# Substitutions in a nanobody directed at the IF-2 G domain

The target is the tr-type G domain of translation initiation factor IF-2 from Pelagibacter ubique.

Target sequence: NRPPIVTVMGHVDHGKTSVLDVLRSANVVSGEFGGITQHIGAYQIQHESNKLTFIDTPGHAAFTEMRARGSKLTDVVVLVVAADDGVKPQTIESIKHAKAANVPIVVAINKCDLPEADPQKIKNQLLEYELIAEDLSGDTLMVEISAKNKKNLDKLVESIVLQAEILD

Starting nanobody, numbered sequentially along the chain: EVQLVESGGGLVQPGRSLTLSCAASGFDVSDYIMGWYRQAPGKQRELVAAILGSVTQYADSVKGRFTISRDNAKNSIYLQMNSLRPEDTALYYCARLRGRLTDGGEEVWGQGTQVTVSS

Predicted starting complex, target first:
Amino acid sequence: NRPPIVTVMGHVDHGKTSVLDVLRSANVVSGEFGGITQHIGAYQIQHESNKLTFIDTPGHAAFTEMRARGSKLTDVVVLVVAADDGVKPQTIESIKHAKAANVPIVVAINKCDLPEADPQKIKNQLLEYELIAEDLSGDTLMVEISAKNKKNLDKLVESIVLQAEILD
Amino acid sequence: EVQLVESGGGLVQPGRSLTLSCAASGFDVSDYIMGWYRQAPGKQRELVAAILGSVTQYADSVKGRFTISRDNAKNSIYLQMNSLRPEDTALYYCARLRGRLTDGGEEVWGQGTQVTVSS
């Protein structure tokens, strides 16, 4: 039995790496887990009594490697969407990958610190892809964050844990 | 000793409300995933609602009618059940879930409190 394994996906420049870096720097557990495979590394963070394992490789590549090996190792996909930019081609590709692998998605609506950020627009755009926010009476957890300002990262971790451990 | 004690169940008429309480001892409810489950006769136990930190989630069948909450000072969680229907009749359990975290402790269940919704 192991901590949930999380893959972070999304469009270029929406902040995938920034989210990973901030979570790593703020919550790193001493004693990093070894690689998921010999070519995919991982690290663990701890939030209160909950541990998560993040794949240390961009999520698209991790899904490709997992398919090549015939195993499903990701428990939750974190889909990063920038609140000032919206749903883009790699966002759509990421949704397709997660759905094809039957992996639940938690949405991180990033860059909510920017004046042009419009998180409600993002939630509305994601309806087309059947990702319906809880406050729109859906079952997809969506968290408004700022990786730059380190805002709501605890809520993001809590959402990931809840999705991975309780929700189908 | 780690313990969960449910209370507040009973017989109620359809359309009415009921509040379930779960008092925890031996651990802090704020540190764990806490949930309410229910089991109707002849059916499998199903998740009703779960809470971790500020995040909550509900089964589709109760969304909009039930609310899970936590009071850290009383080390308790609650389930507010509004607009009750006969199909909500079940034994309701409070649970601390183990998840896949080795440091999170063992799964703990209460004894259950019966809710019966009938005319």
């Amino acid at each position: 039995n192991r901590p949930p394994i999380v893959t972070v996906m999304g469009h270029v420049d929406h902040g995938k790496t920034s989210v990973l870096d901030v979570l790593r720097s703020a919550n790193v557990v001493s004693g990093e887990f070894g690689g998921i495979t010999q070519h995919i590394g991982a690290y663990q963070i701890q939030h209160e009594s909950n541990k998560l394992t993040f794949i240390d490789t961009p999520g698209h590549a991790a899904f490709t490697e997992m398919r090549a090996r015939g195993s499903k190792l990701t428990d939750v996909v974190v889909l990063v969407v920038a609140a000032d930019d919206g749903v883009k081609p790699q966002t759509i590709e990421s949704i397709k990958h997660a759905k094809a692998a039957n992996v639940p998605i938690v949405v991180a609506i990033n860059k909510c610190d920017l004046p042009e950020a419009d998180p409600q627009k993002i939630k509305n755009q994601l309806l087309e892809y059947e990702l319906i926010a809880e406050d729109l009476s859906g079952d997809t957890l969506m968290v408004e964050i700022s990786a730059k300002n380190k805002k709501n990262l605890d809520k993001l971790v809590e959402s990931i844990v809840l999705q991975a451990e309780i929700l189908d | 000793e780690v313990q969960l004690v449910e209370s507040g169940g009973g017989l109620v008429q359809p359309g009415r409300s009921l509040t379930l309480s779960c008092a925890a001892s031996g651990f802090d409810v704020s540190d764990y995933i806490m949930g309410w489950y229910r089991q109707a006769p002849g059916k499998q136990r199903e998740l009703v609602a779960a809470i971790l930190g500020s995040v909550t989630q509900y089964a589709d069948s109760v969304k909009g009618r039930f609310t899970i909450s936590r009071d850290n000072a009383k080390n308790s969680i609650y389930l507010q059940m509004n607009s009750l229907r006969p199909e909500d009749t079940a034994l309701y359990y409070c649970a601390r879930l183990r998840g896949r975290l080795t440091d999170g402790g063992e799964e703990v269940w209460g004894q259950g409190t019966q809710v019966t919704v009938s005319s």

All structures here are predicted, and every binding outcome is inferred from them rather than measured.

## Variant 1: Q57M

In the binder's CDR2, Q57 hydrogen-bonds to the backbone of target D139 and rests against L167. Methionine here is predicted to improve binding greatly, making this variant the current lead.

M57 trades those contacts for target L141, L162, Q163 and I166. A flexible, nonpolar chain probably suits this largely hydrophobic patch better than an amide does.

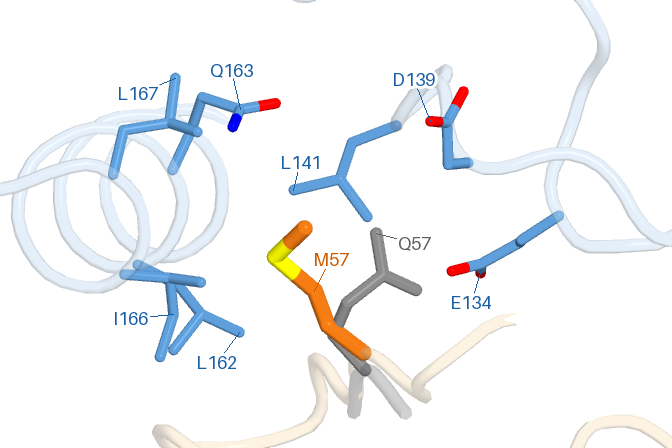
Q57M, with the old side chain gray, the new one orange, and target residues including L141, L162 and I166 blue. Dashes in these pictures mark polar contacts in a single prediction; a bond that most other predictions lack is treated as absent in the text.

## Variant 2: L101S and T102R

In CDR3, L101 lies against target S49, which T102 only grazes. With serine and arginine in their places, predicted affinity increases, and both substitutions carry forward.

S101 touches target P4, and its backbone hydrogen-bonds to E165 and the backbone of K51. R102 meets target S49. The smaller residue at 101 may let the loop settle closer, though neither substitution can be credited alone.

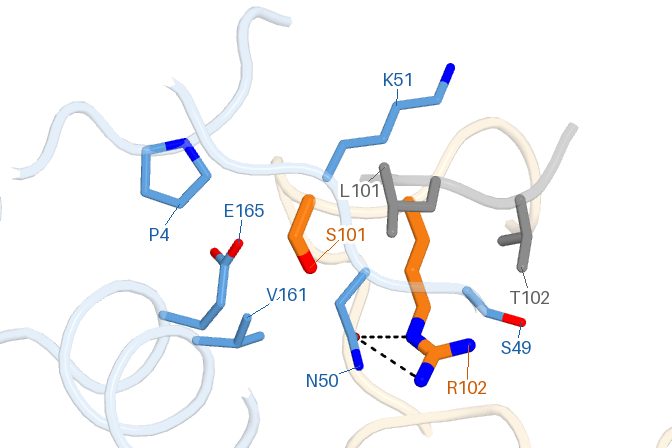
L101S and T102R near target P4, S49, K51 and E165, with the old binder overlaid on the new pose.

## Variant 3: G99R

Binder G99, in CDR3, makes only marginal contact with target E165. Arginine leaves the modelled interaction about as strong as before and is not kept.

R99 hydrogen-bonds to target N50 and lies along E165. The cost of ordering a long side chain may offset these gains.

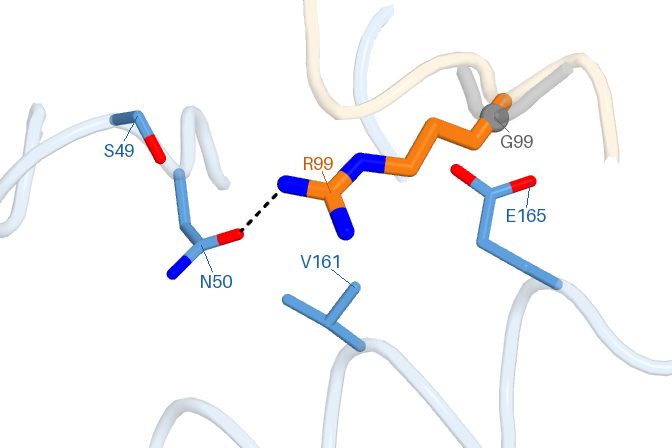
G99R beside target N50 and E165.

## Variant 4: D31G and G99R

D31 in CDR1 has no consistent target partner, while G99 skims target E165. Substituting both is expected neither to help nor to hurt, so the current lead stays.

G31 brushes target S49, and R99 again reaches N50 and E165. These contacts apparently add little overall.

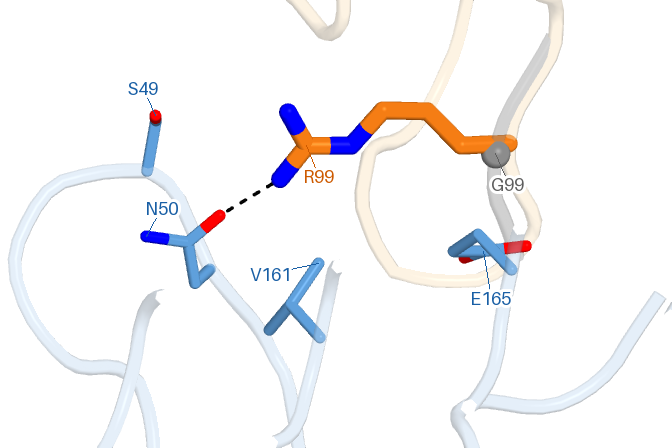
The G99R substitution of this pair, with target S49, N50, V161 and E165.

## Variant 5: V55E

V55 in CDR2 nestles among target L141, K155, E158, S159 and L162. With glutamate, the modelled interaction gets much weaker, and valine is retained.

E55 hydrogen-bonds to target S159 but loses both leucines, and binder M57 also loses target L162. The likely problem is a charge that disrupts hydrophobic packing while sitting close to the negative E158 of the target.

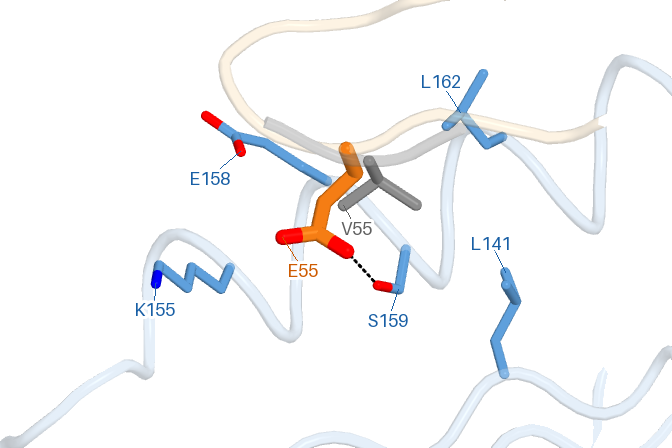
V55E among target L141, K155, E158, S159 and L162.

## Variant 6: G99R and G104D

Of these CDR3 glycines, G99 lightly touches target E165 and G104 has no lasting contact. Predicted affinity is essentially unchanged, and the pair is dropped.

R99 repeats its contacts with target N50 and E165. D104 finds no steady partner, which may explain why its charge is tolerated.

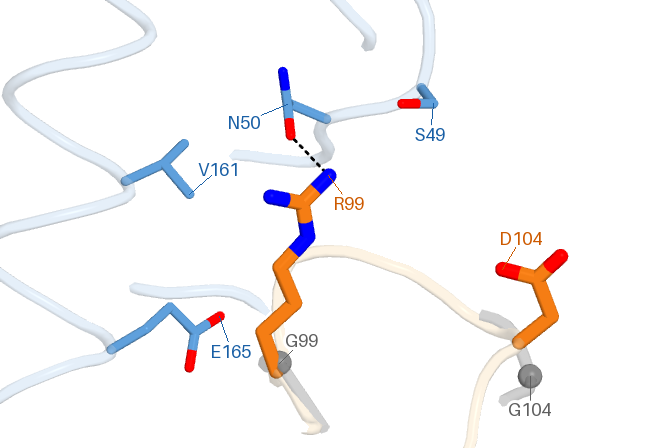
G99R and G104D, shown with target N50 and E165.

## Variant 7: S54D

S54 in CDR2 hydrogen-bonds through its backbone to target E158. Aspartate makes little difference to predicted binding, so serine stays.

D54 keeps the same bond, presumably because a main-chain interaction depends little on the side chain.

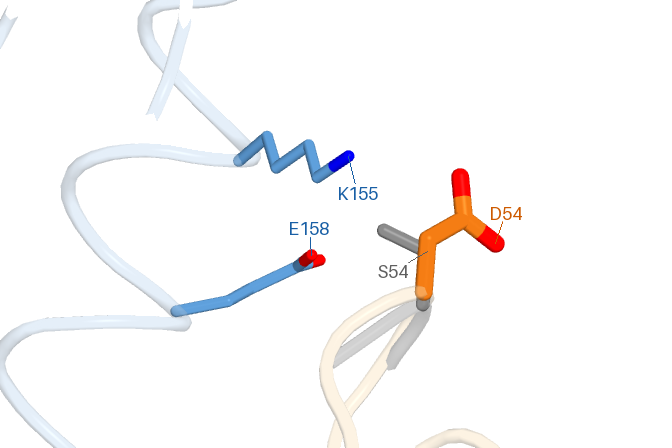
S54D near target K155 and E158.

## Variant 8: M57F and R100H

Binder M57 contacts target L141, L162, Q163 and I166. R100, in CDR3, touches target P4, forms a salt bridge with D75 and bonds through its backbone to E165. Together the substitutions are predicted to impair binding, and neither is kept.

F57 contacts target E134 and L167 instead of methionine's patch. H100 hydrogen-bonds to target E165 and the backbone of N1 and R2, but lacks the D75 bridge. Either loss could be responsible.

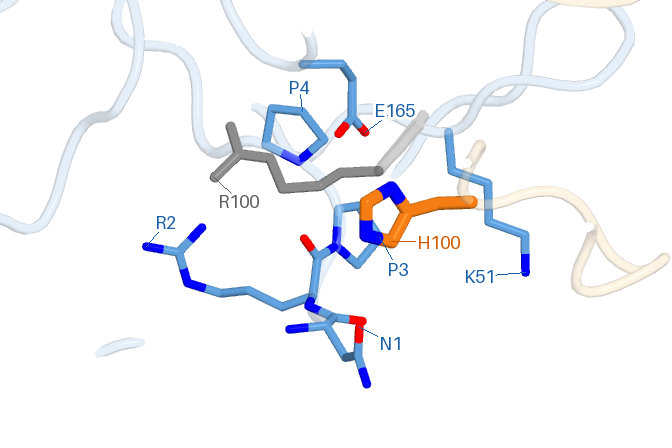
R100H near target N1, R2, P3 and E165, with the old binder overlaid on the new pose.

## Variant 9: M57Y and S101W

M57 occupies the patch around target L162, while S101 touches target P4 and makes backbone hydrogen bonds with K51 and E165. Predicted affinity decreases with the two aromatic residues, leaving the current lead in place.

Y57 reaches only target L167. W101 spreads over target R2, P4, D75 and A164 but gives up the K51 backbone bond. Its added contacts seem unable to repay the combined losses, although the two effects are not separated.

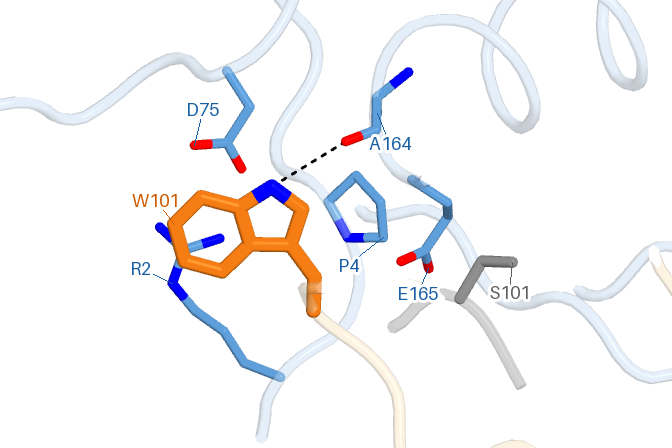
S101W with target R2, P4, D75 and A164, the old binder superimposed on the new pose.

## Variant 10: S54N

Binder S54, whose backbone bonds to target E158, becomes asparagine. The modelled interaction holds steady, and the substitution is not adopted.

N54 preserves that bond, as aspartate does, again suggesting that the backbone matters most here.

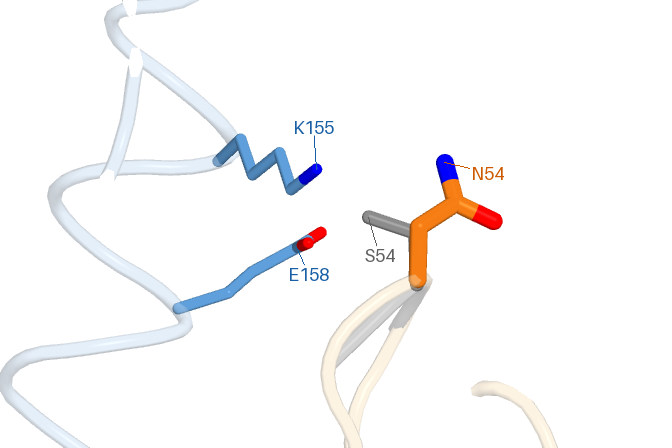
S54N beside target K155 and E158.

## Variant 11: M57Y and G99R

M57 sits against target L141, L162, Q163 and I166, and G99 grazes E165. This combination is expected to hurt binding and is set aside.

Y57 again contacts only target L167, while R99 meets N50 and E165. Since G99R alone is neutral, tyrosine is the likely cause. A rigid ring seems unable to fit where methionine does.

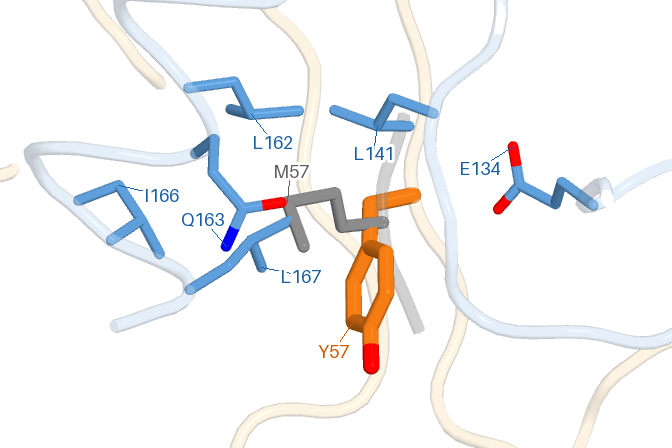
M57Y with target residues including L141, L162, I166 and L167.

## Variant 12: G53Y

G53 in CDR2 just reaches target E158. The modelled interaction gets weaker with tyrosine, so glycine remains.

Y53 lies against target E48 and E158, but binder L52 loses its contact with E158 and S54 loses its backbone bond. The ring probably displaces its neighbours.

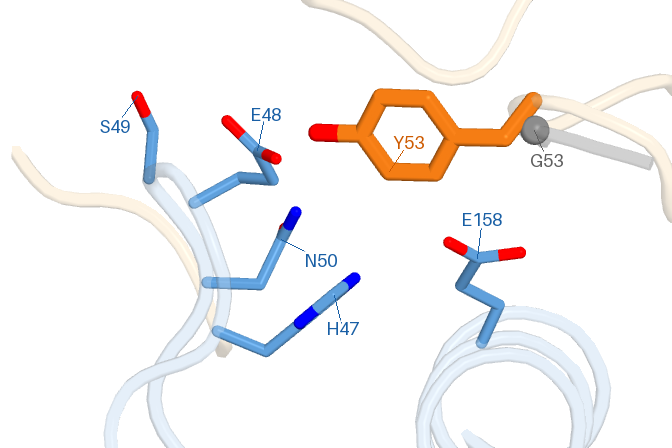
G53Y near target E48 and E158.

## Variant 13: D31G

Binder D31, which has no stable target contact, now changes to glycine alone. Predicted affinity increases slightly, and this variant becomes the current lead.

G31 has no stable partner either, so the contacts do not explain the gain. The same substitution shows no benefit alongside G99R, which argues for caution.

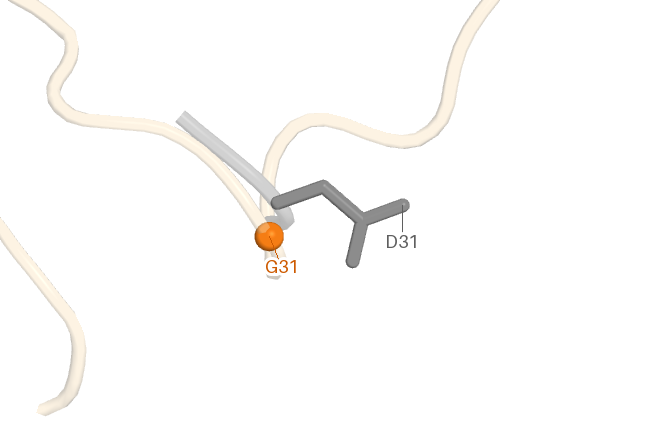
D31G, with no target residue close enough to draw.

## Variant 14: R100I

In the current lead, R100 forms salt bridges with target D75, E165 and D168, bonds to the A164 backbone and touches P4, close to the positive R2. Isoleucine is predicted to impair binding and is not retained.

I100 contacts target P4, V161 and E165. Nonpolar packing apparently cannot replace charge pairing with this acidic cluster.

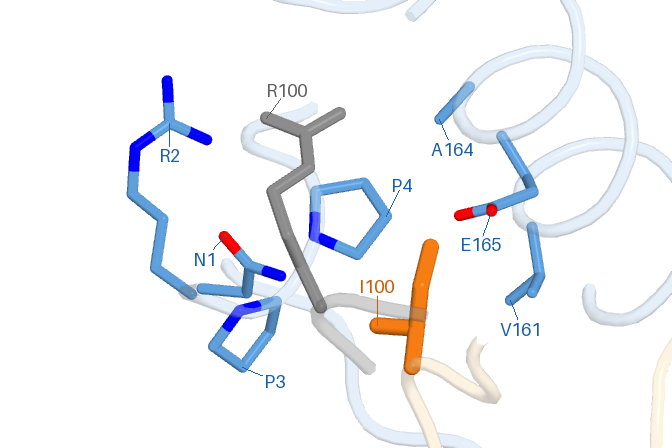
R100I among target P4, V161, A164 and E165.

## Variant 15: D103T

D103 in CDR3 forms a salt bridge with target K51. Threonine leaves predicted affinity about level, and the current lead stands.

T103 scarcely reaches target K51, but binder S101 gains packing against it, and R102 bonds to the backbone of target S49. These contacts may compensate, or the bridge may contribute little.

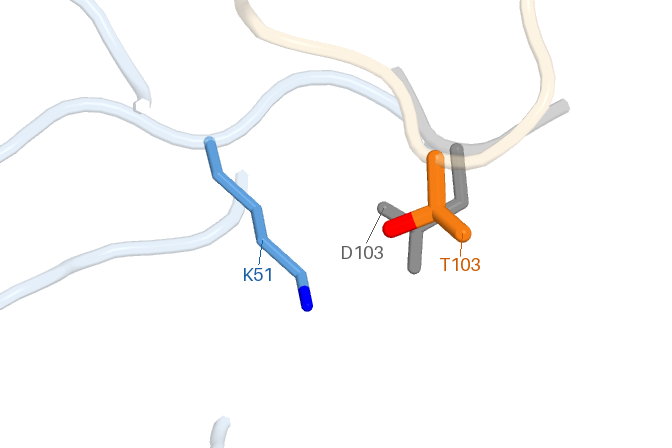
D103T beside target K51.

## The final design

The best design carries D31G, Q57M, L101S and T102R. It is predicted to bind far better than the starting nanobody, with a confidently modelled interface.

Final sequence: EVQLVESGGGLVQPGRSLTLSCAASGFDVSGYIMGWYRQAPGKQRELVAAILGSVTMYADSVKGRFTISRDNAKNSIYLQMNSLRPEDTALYYCARLRGRSRDGGEEVWGQGTQVTVSS

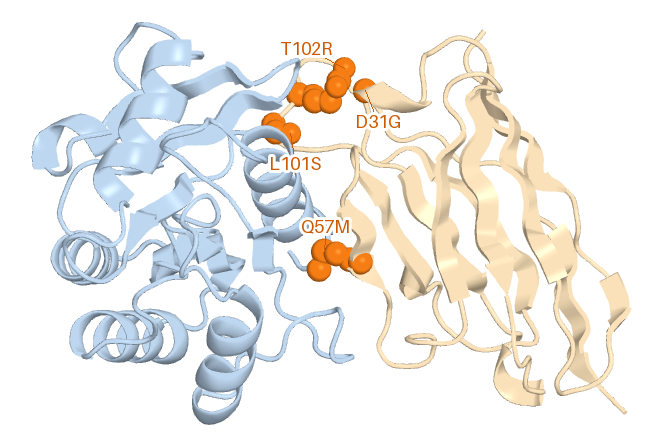
The final complex, with the target pale blue, the binder pale orange and the substituted side chains as orange spheres.

## What the predictions favor

In CDR2, the predictions favor nonpolar side chains against the target's L141 and the helix bearing L162 and I166: compact valine at binder position 55 and flexible methionine at 57. Binder I33, L47, A50 and L52 extend this packing. In CDR3, they favor arginine at 100, facing target D75, E165 and D168, and the S101/R102 pair, with a backbone bond from 101 to target K51.

Binder positions 54, 99, 103 and 104 tolerate the substitutions tried without benefit, and glycine at 31 offers at most a small predicted gain. The models argue against negative charge at 55, aromatic rings at 57, bulk at 53 and loss of the positive charge at 100.